# Designing a minibinder for Piscirickettsia ribosome hibernation promoting factor

This site on the ribosome hibernation promoting factor of Piscirickettsia mixes aromatic and aliphatic side chains with serines, charged groups and loop backbone. A binder has to cover the greasy parts while finding partners for the polar groups it shields from water. All structures and outcomes here are computed, and none is measured.

The target sequence: MQVTVTGHHIPLSHSLRNFTKQKLGKLSQHSEEILHADVVLTHQSGRNKAEVKVAIPGHNLVSHANGRDMYHILSLAISKVTKQLVKVKEKRTTRRTQAHTITTEDSEQS

The starting design, a helical minibinder of 77 residues: QNYLSKEEAEKLAKEIRKDVKQNLLMQGADEKIVDDFLDKMFKKYGKIRDEDELYSVGGKAYKAYEKYLKEIEEANQ

Folding the sequences together gives this model.
Amino acid sequence: MQVTVTGHHIPLSHSLRNFTKQKLGKLSQHSEEILHADVVLTHQSGRNKAEVKVAIPGHNLVSHANGRDMYHILSLAISKVTKQLVKVKEKRTTRRTQAHTITTEDSEQS
Amino acid sequence: QNYLSKEEAEKLAKEIRKDVKQNLLMQGADEKIVDDFLDKMFKKYGKIRDEDELYSVGGKAYKAYEKYLKEIEEANQ
């Protein structure tokens, strides 16, 4: 999995990059379907915004968080996208079972 | 578990402190007050060797700073 971390109007230290990559790397340990993850940390008008995009086959998952604490908002945004990833995997498991059944019956009758 | 050597933990704590300071200054905080706060806060965490615990300190720093400001403001009244 490729991880890109970009800062807009905020310097990115080695520790901040490493923290982000480690947190996102845990997602890659649980899913081999992640194509890439892109993180943008932006500072504007005394506030920070973290945006996290995770690409998987058929889906682009996006989350964001705003606040004053860089480490906190990164953790929050990553947690949000993690929940989305879990939901997509649950739907794929259910849809795979339903699609297997549907393909056998409904595709032939349509 | 990310157990760090003493040197690795000190280096990481120093980098996290730098990140927190820079973020607070960009938000308009007074550098002298920030330095005093960070000296006190990070002195307590000099023995932490767990990488995740160190990052957790960084994620709590702003709330701790706001509490510190309130304490100073009340003491000056």

## Variant 1

With I16L, Q22T and G58A, the design ranks better than the start and becomes the running best. Binder Leu16 on helix 1 and Ala58 on helix 3 both settle against target Tyr71, which their predecessors only grazed, while binder Thr22 keeps the contact with target Pro11. Better cover of the tyrosine ring is a plausible reason, though no single replacement can take the credit.

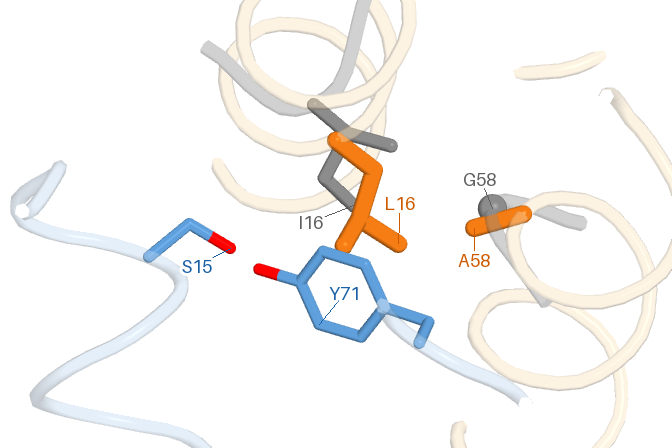
I16L and G58A beside target Ser15 and Tyr71, with old side chains gray, new ones orange and target residues blue. Dashes in these pictures mark polar contacts in a single prediction; some don't hold up in repeat predictions, and the text doesn't count them.

## Variant 2

L16M, D19N and T22W make binding far less likely, by the model. No reliable pose emerges, so only the old contacts can guide us. Binder Asp19 hydrogen-bonds to target Ser13 and Tyr71, and a neutral amide may be a poorer acceptor for those hydroxyls. Tryptophan also brings considerable bulk beside target Pro11.

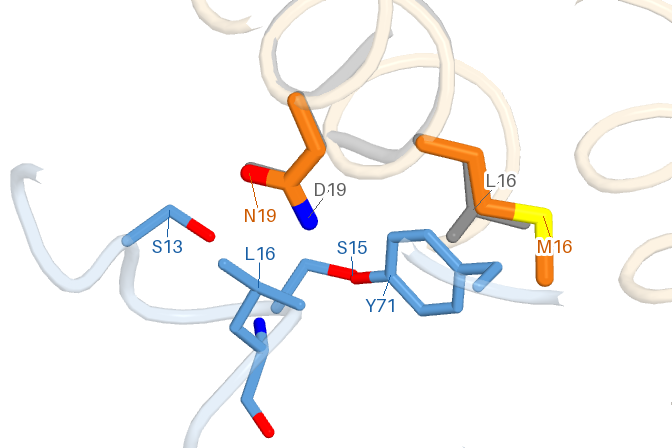
D19N and L16M, overlaid on the earlier pose, near target Ser13, Ser15 and Tyr71.

## Variant 3

The combination of N2E, M26F and Y62E ranks far worse, with no dependable placement. Binder Met26 lies against target Pro11 and His43, where a rigid ring may fit less easily. Glutamate at binder position 62 trades the ring resting on target Arg68 for a negative charge near target Asp69.

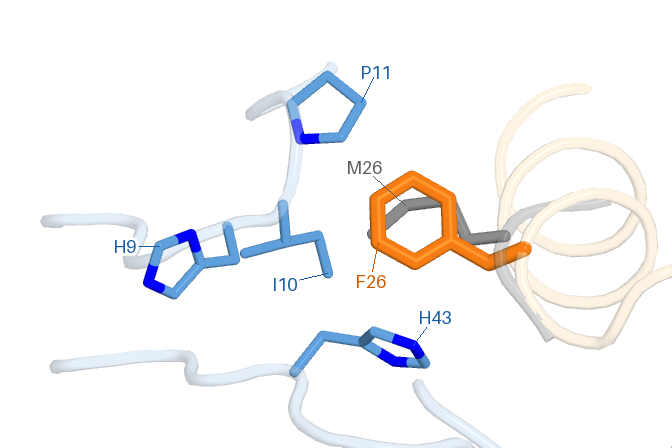
M26F, overlaid on the earlier pose, with target Ile10, Pro11 and His43.

## Variant 4

D19F, Q27E and Y62L are expected to hurt badly, and the docking is uncertain. Phenylalanine cannot reproduce the hydrogen bonds of binder Asp19. The other replacements alter both binder side chains that lean on target Arg68, so there are several possible causes.

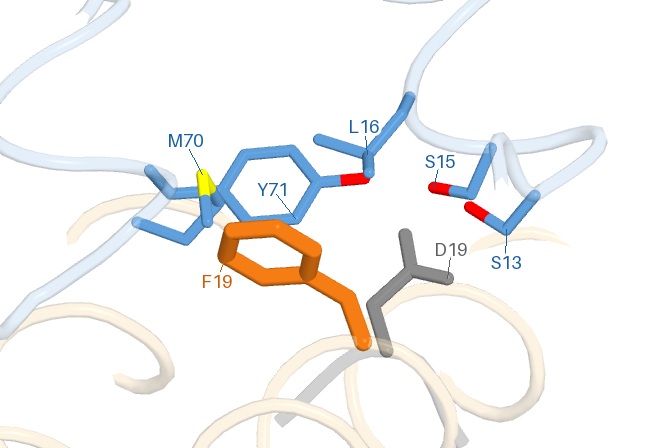
D19F, overlaid on the earlier pose, near target Ser13, Ser15 and Tyr71.

## Variant 5

Making E15D, M26E and E51D gives a far worse rank and no settled complex. Shortening binder Glu51 may put target Gln22 out of hydrogen-bonding reach. Binder Glu26 would hold a charge against target Pro11, probably at a cost in lost hydration.

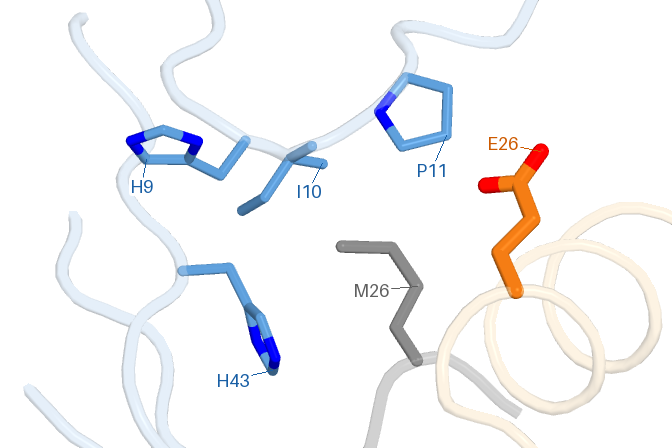
M26E with target Ile10, Pro11 and His43.

## Variant 6

Q27M, E51K and E73K produce a design more likely to bind, by the model, and it becomes the running best. Binder Met27 gives up glutamine's hydrogen bond to the backbone of target Arg68, but stays against Gly46 and Arg68 and also reaches His43. Binder Lys51 loses the hydrogen bond to target Gln22, and Lys73 has no lasting contact. The wider packing may outweigh those losses.

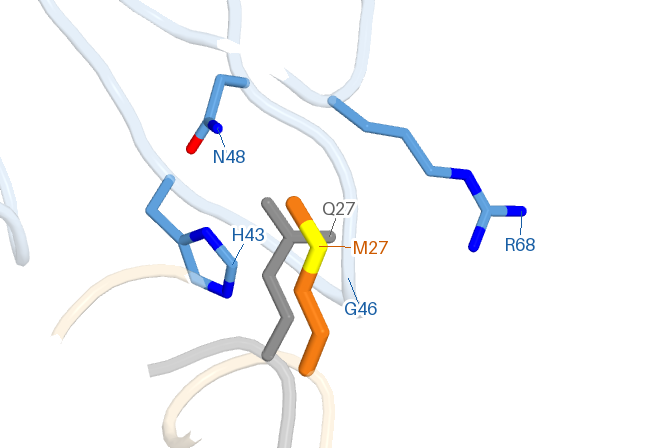
Q27M among target His43, Gly46, Asn48 and Arg68.

## Variant 7

With K51F, A61W and K63L, the design ranks far worse and has no trustworthy pose. All three binder positions had only marginal contacts, 51 with target Gln22 and the others with target Asp69. Hydrophobic groups offer that carboxylate little, and tryptophan may crowd it.

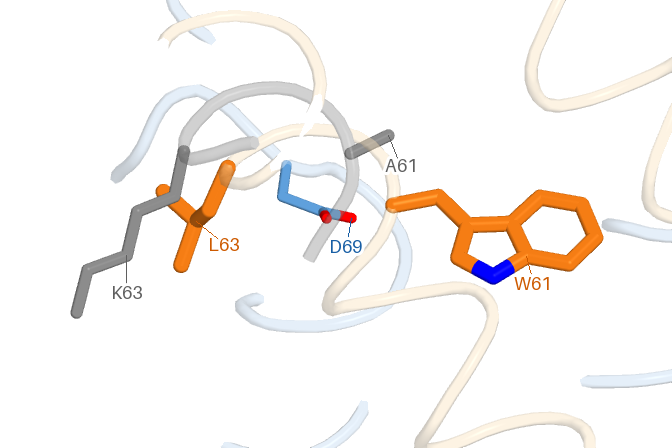
A61W and K63L beside target Asp69.

## Variant 8

L16F, K51L and Y62L leave the design far less likely to bind, by the model, and its position is unresolved. Phenylalanine may be too large where binder Leu16 meets target Tyr71, while leucine lacks the flat face that binder Tyr62 offers target Arg68.

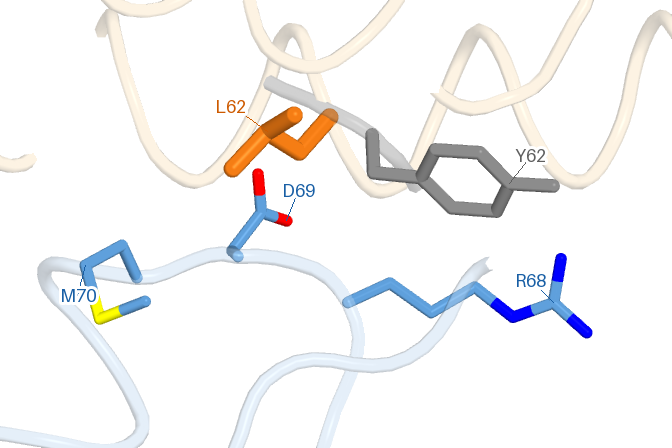
Y62L, overlaid on the earlier pose, near target Arg68 and Asp69.

## Variant 9

E15A, D19E and A61I together are expected to hurt greatly, and no firm pose results. Binder Asp19 now bonds to target Ser13, Ser15 and Tyr71. Glutamate keeps the charge, but its extra methylene could misplace the carboxylate. Alanine also removes the hydrogen bond from binder Glu15 to the backbone of target Ser15.

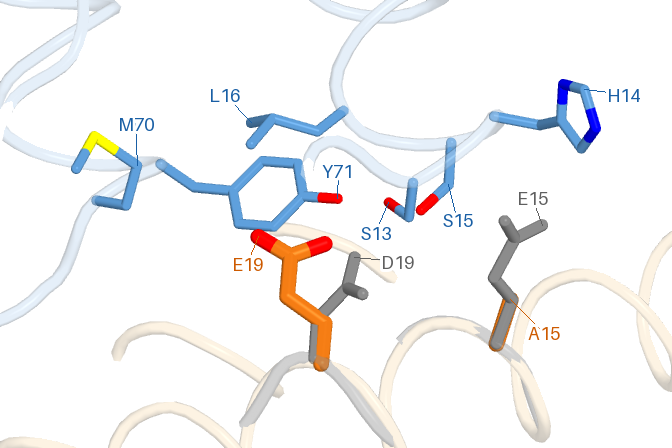
D19E and E15A, overlaid on the earlier pose, near target Ser13, Ser15 and Tyr71.

## Variant 10

The set D19N, M26N and Y62W ranks far worse, without a credible pose. It neutralizes binder Asp19, puts a short polar group where binder Met26 meets target His43, and enlarges the ring against target Arg68. Any of these could be responsible.

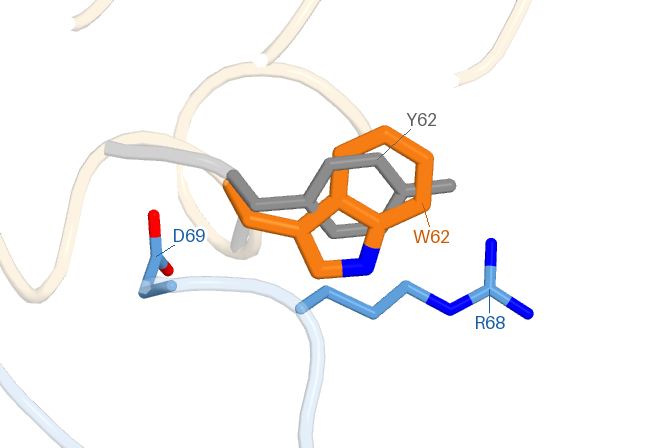
Y62W, overlaid on the earlier pose, beside target Arg68 and Asp69.

## Variant 11

I33L, D39E and A61G are expected to help, and this variant becomes the running best. Binder Gly61 makes a backbone hydrogen bond to target Asp69, which alanine only brushed. Losing the methyl may allow a closer approach. The two helix 2 replacements have no persistent target contact, but could contribute through the fold.

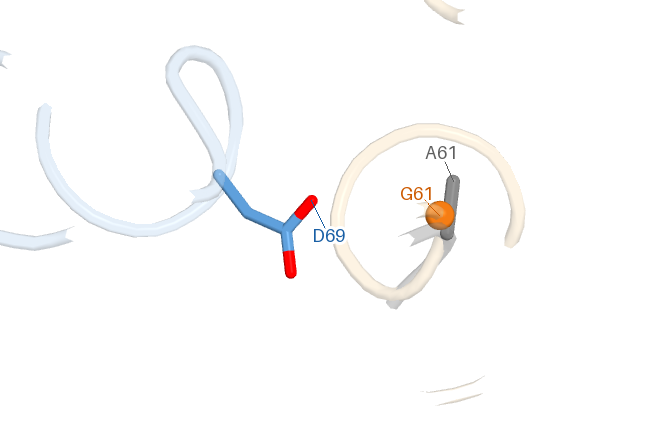
A61G beside target Asp69.

## Variant 12

After L12R, N23Q and Y62N, the design ranks far worse and cannot be placed reliably. Binder Asn23 bonds to target Asn48 and the backbone of Arg68, a geometry that longer glutamine may miss. Asparagine at binder position 62 also removes the ring from target Arg68.

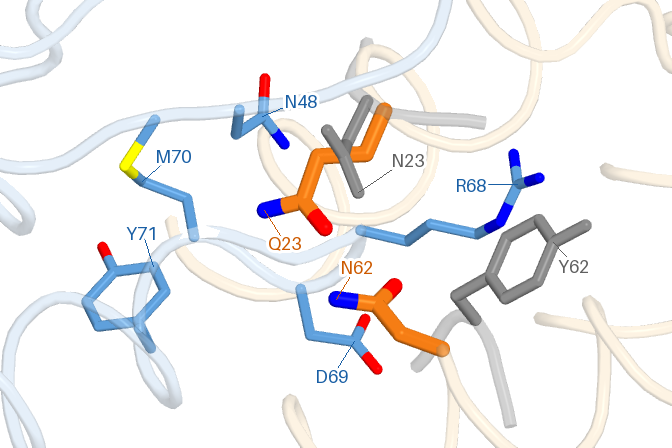
N23Q and Y62N, overlaid on the earlier pose, near target Asn48, Arg68 and Asp69.

## Variant 13

E15L, L16N and D19Q make binding far less likely, by the model, with no clear pose. Binder Leu16 and Asp19 both meet target Tyr71. The replacements would take away nonpolar cover and the carboxylate's charge at once.

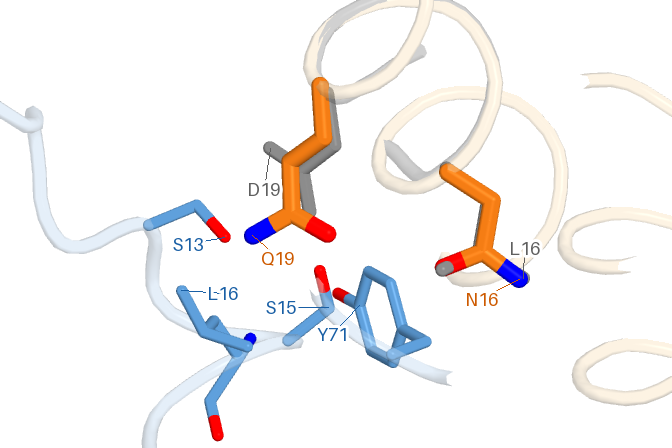
D19Q and L16N, overlaid on the earlier pose, near target Ser13, Ser15 and Tyr71.

## Variant 14

With V57I, K60R and A75E, the design ranks about the same, so the running best stands. Binder Arg60 merely skims target Asp69, as lysine did, and the other two positions stay out of steady contact.

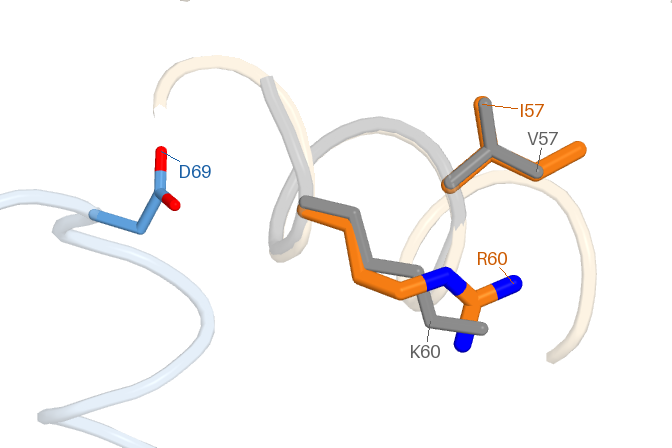
K60R and V57I with target Asp69.

## Variant 15

M26Y, G61R and Y62W are expected to hurt severely, and the pose is undetermined. Tyrosine is bulkier than binder Met26, which fits against target Ile10 and His43. Arginine could in principle pair with target Asp69, but may obstruct the close approach of the binder's backbone.

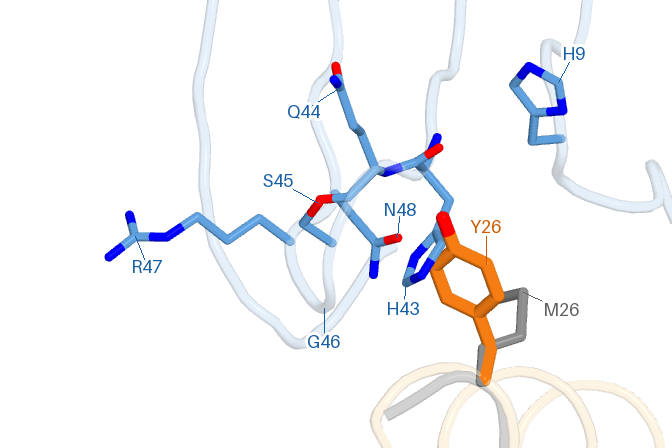
M26Y, overlaid on the earlier pose, near target His9, His43 and Gly46.

## Variant 16

The replacements E15N, A58G and Y62F rank far worse, although a pose survives. Binder Phe62 keeps tyrosine's contacts with target Arg68 and Asp69, and binder Glu66 gains a salt bridge to that arginine. However, binder Gly58 no longer touches target Tyr71, and binder Asp19 loses its bond to target Ser15. These modest shifts do not fully explain so large a drop.

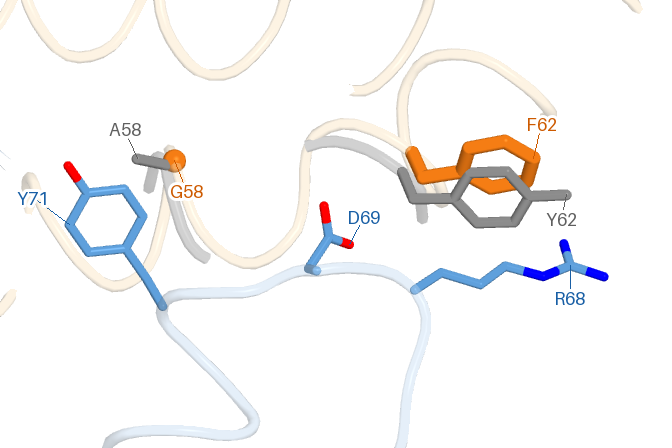
Y62F and A58G with target Arg68, Asp69 and Tyr71.

## Variant 17

With D19E, N23P and D52G, binding is far less likely, by the model, and no convincing complex forms. Proline removes binder Asn23's amide and probably distorts helix 1. Glycine removes binder Asp52's hydrogen bond to target Gln22, and the carboxylate at binder position 19 is again extended.

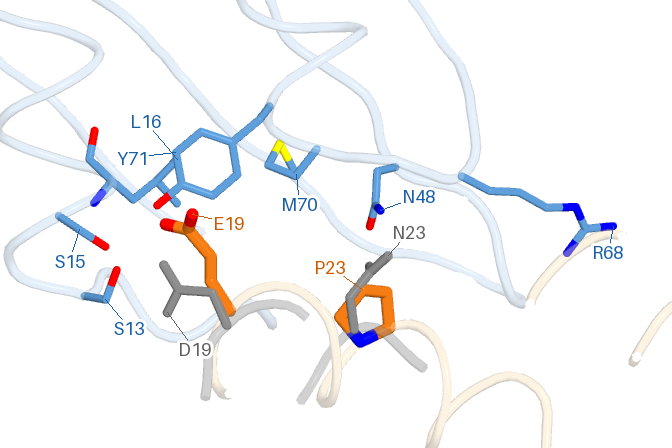
D19E and N23P, overlaid on the earlier pose, near target Ser13, Asn48, Arg68 and Tyr71.

## Variant 18

Y55R, A58L and K60Y rank far worse, leaving the placement in doubt. Binder Tyr55 rests on target Phe19 and Tyr71, an aromatic patch that a flexible, charged arginine may cover poorly. Leucine at binder position 58 could also crowd target Tyr71.

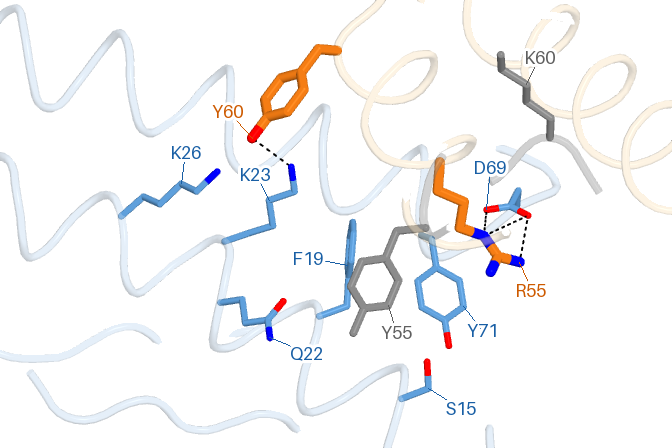
Y55R and K60Y near target Phe19, Asp69 and Tyr71.

## Variant 19

M27W, K60F and Y62L are expected to hurt a great deal, though the complex remains defined. Binder Trp27 gains target Arg47 and a hydrogen bond to the backbone of Arg68, but leaves His43. Binder Phe60 reaches target His72, Leu62 keeps tyrosine's contacts, and Glu66 pairs with target Arg68. Binder Gly61, meanwhile, loses its bond to target Asp69. The lost contacts may matter more than the new ones, but the cause is not isolated.

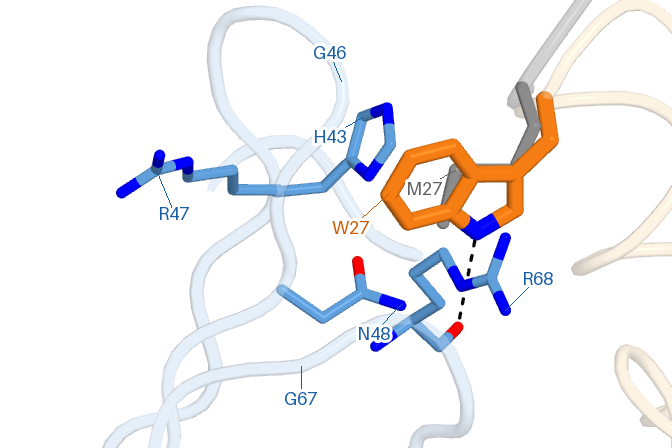
M27W among target His43, Gly46, Arg47 and Arg68.

## What this target wants

The best design overall is variant 11, which carries the replacements from variants 1 and 6 as well as its own. It ranks far better than the start and has a confidently predicted interface.

Its sequence: QNYLSKEEAEKLAKELRKDVKTNLLMMGADEKLVDDFLEKMFKKYGKIRDKDELYSVAGKGYKAYEKYLKEIKEANQ

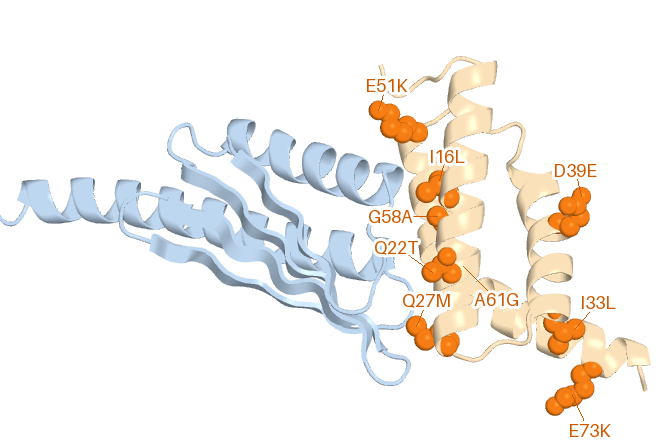
The final complex, with the target pale blue, the binder pale orange and side chains that differ from the start as orange spheres.

The predictions favor short polar side chains on binder helix 1: Asp19 for target Ser13, Ser15 and Tyr71, and Asn23 for target Asn48 and the Arg68 backbone. Around them they favor moderate nonpolar bulk, with binder Leu16 on target Tyr71, the methyl-bearing Thr22 on target Pro11, and the flexible Met26 and Met27 around target His43.

On binder helix 3, they favor Tyr55 against target Phe19 and Tyr71, and Tyr62 against target Arg68. Small residues suit binder positions 58 and 61, and the backbone at 61 and 62 bonds to target Asp69. Binder Asp52 supplies a partner for target Gln22.

The changes to avoid, by these predictions, are altering the length or charge of binder Asp19, putting rings or polar groups at 26, adding bulk at 58 or 61, and replacing Asn23, Tyr55 or Tyr62. Every replacement came with others, so these preferences are inferred from combinations, with the most repeated evidence at binder positions 19, 26 and 62.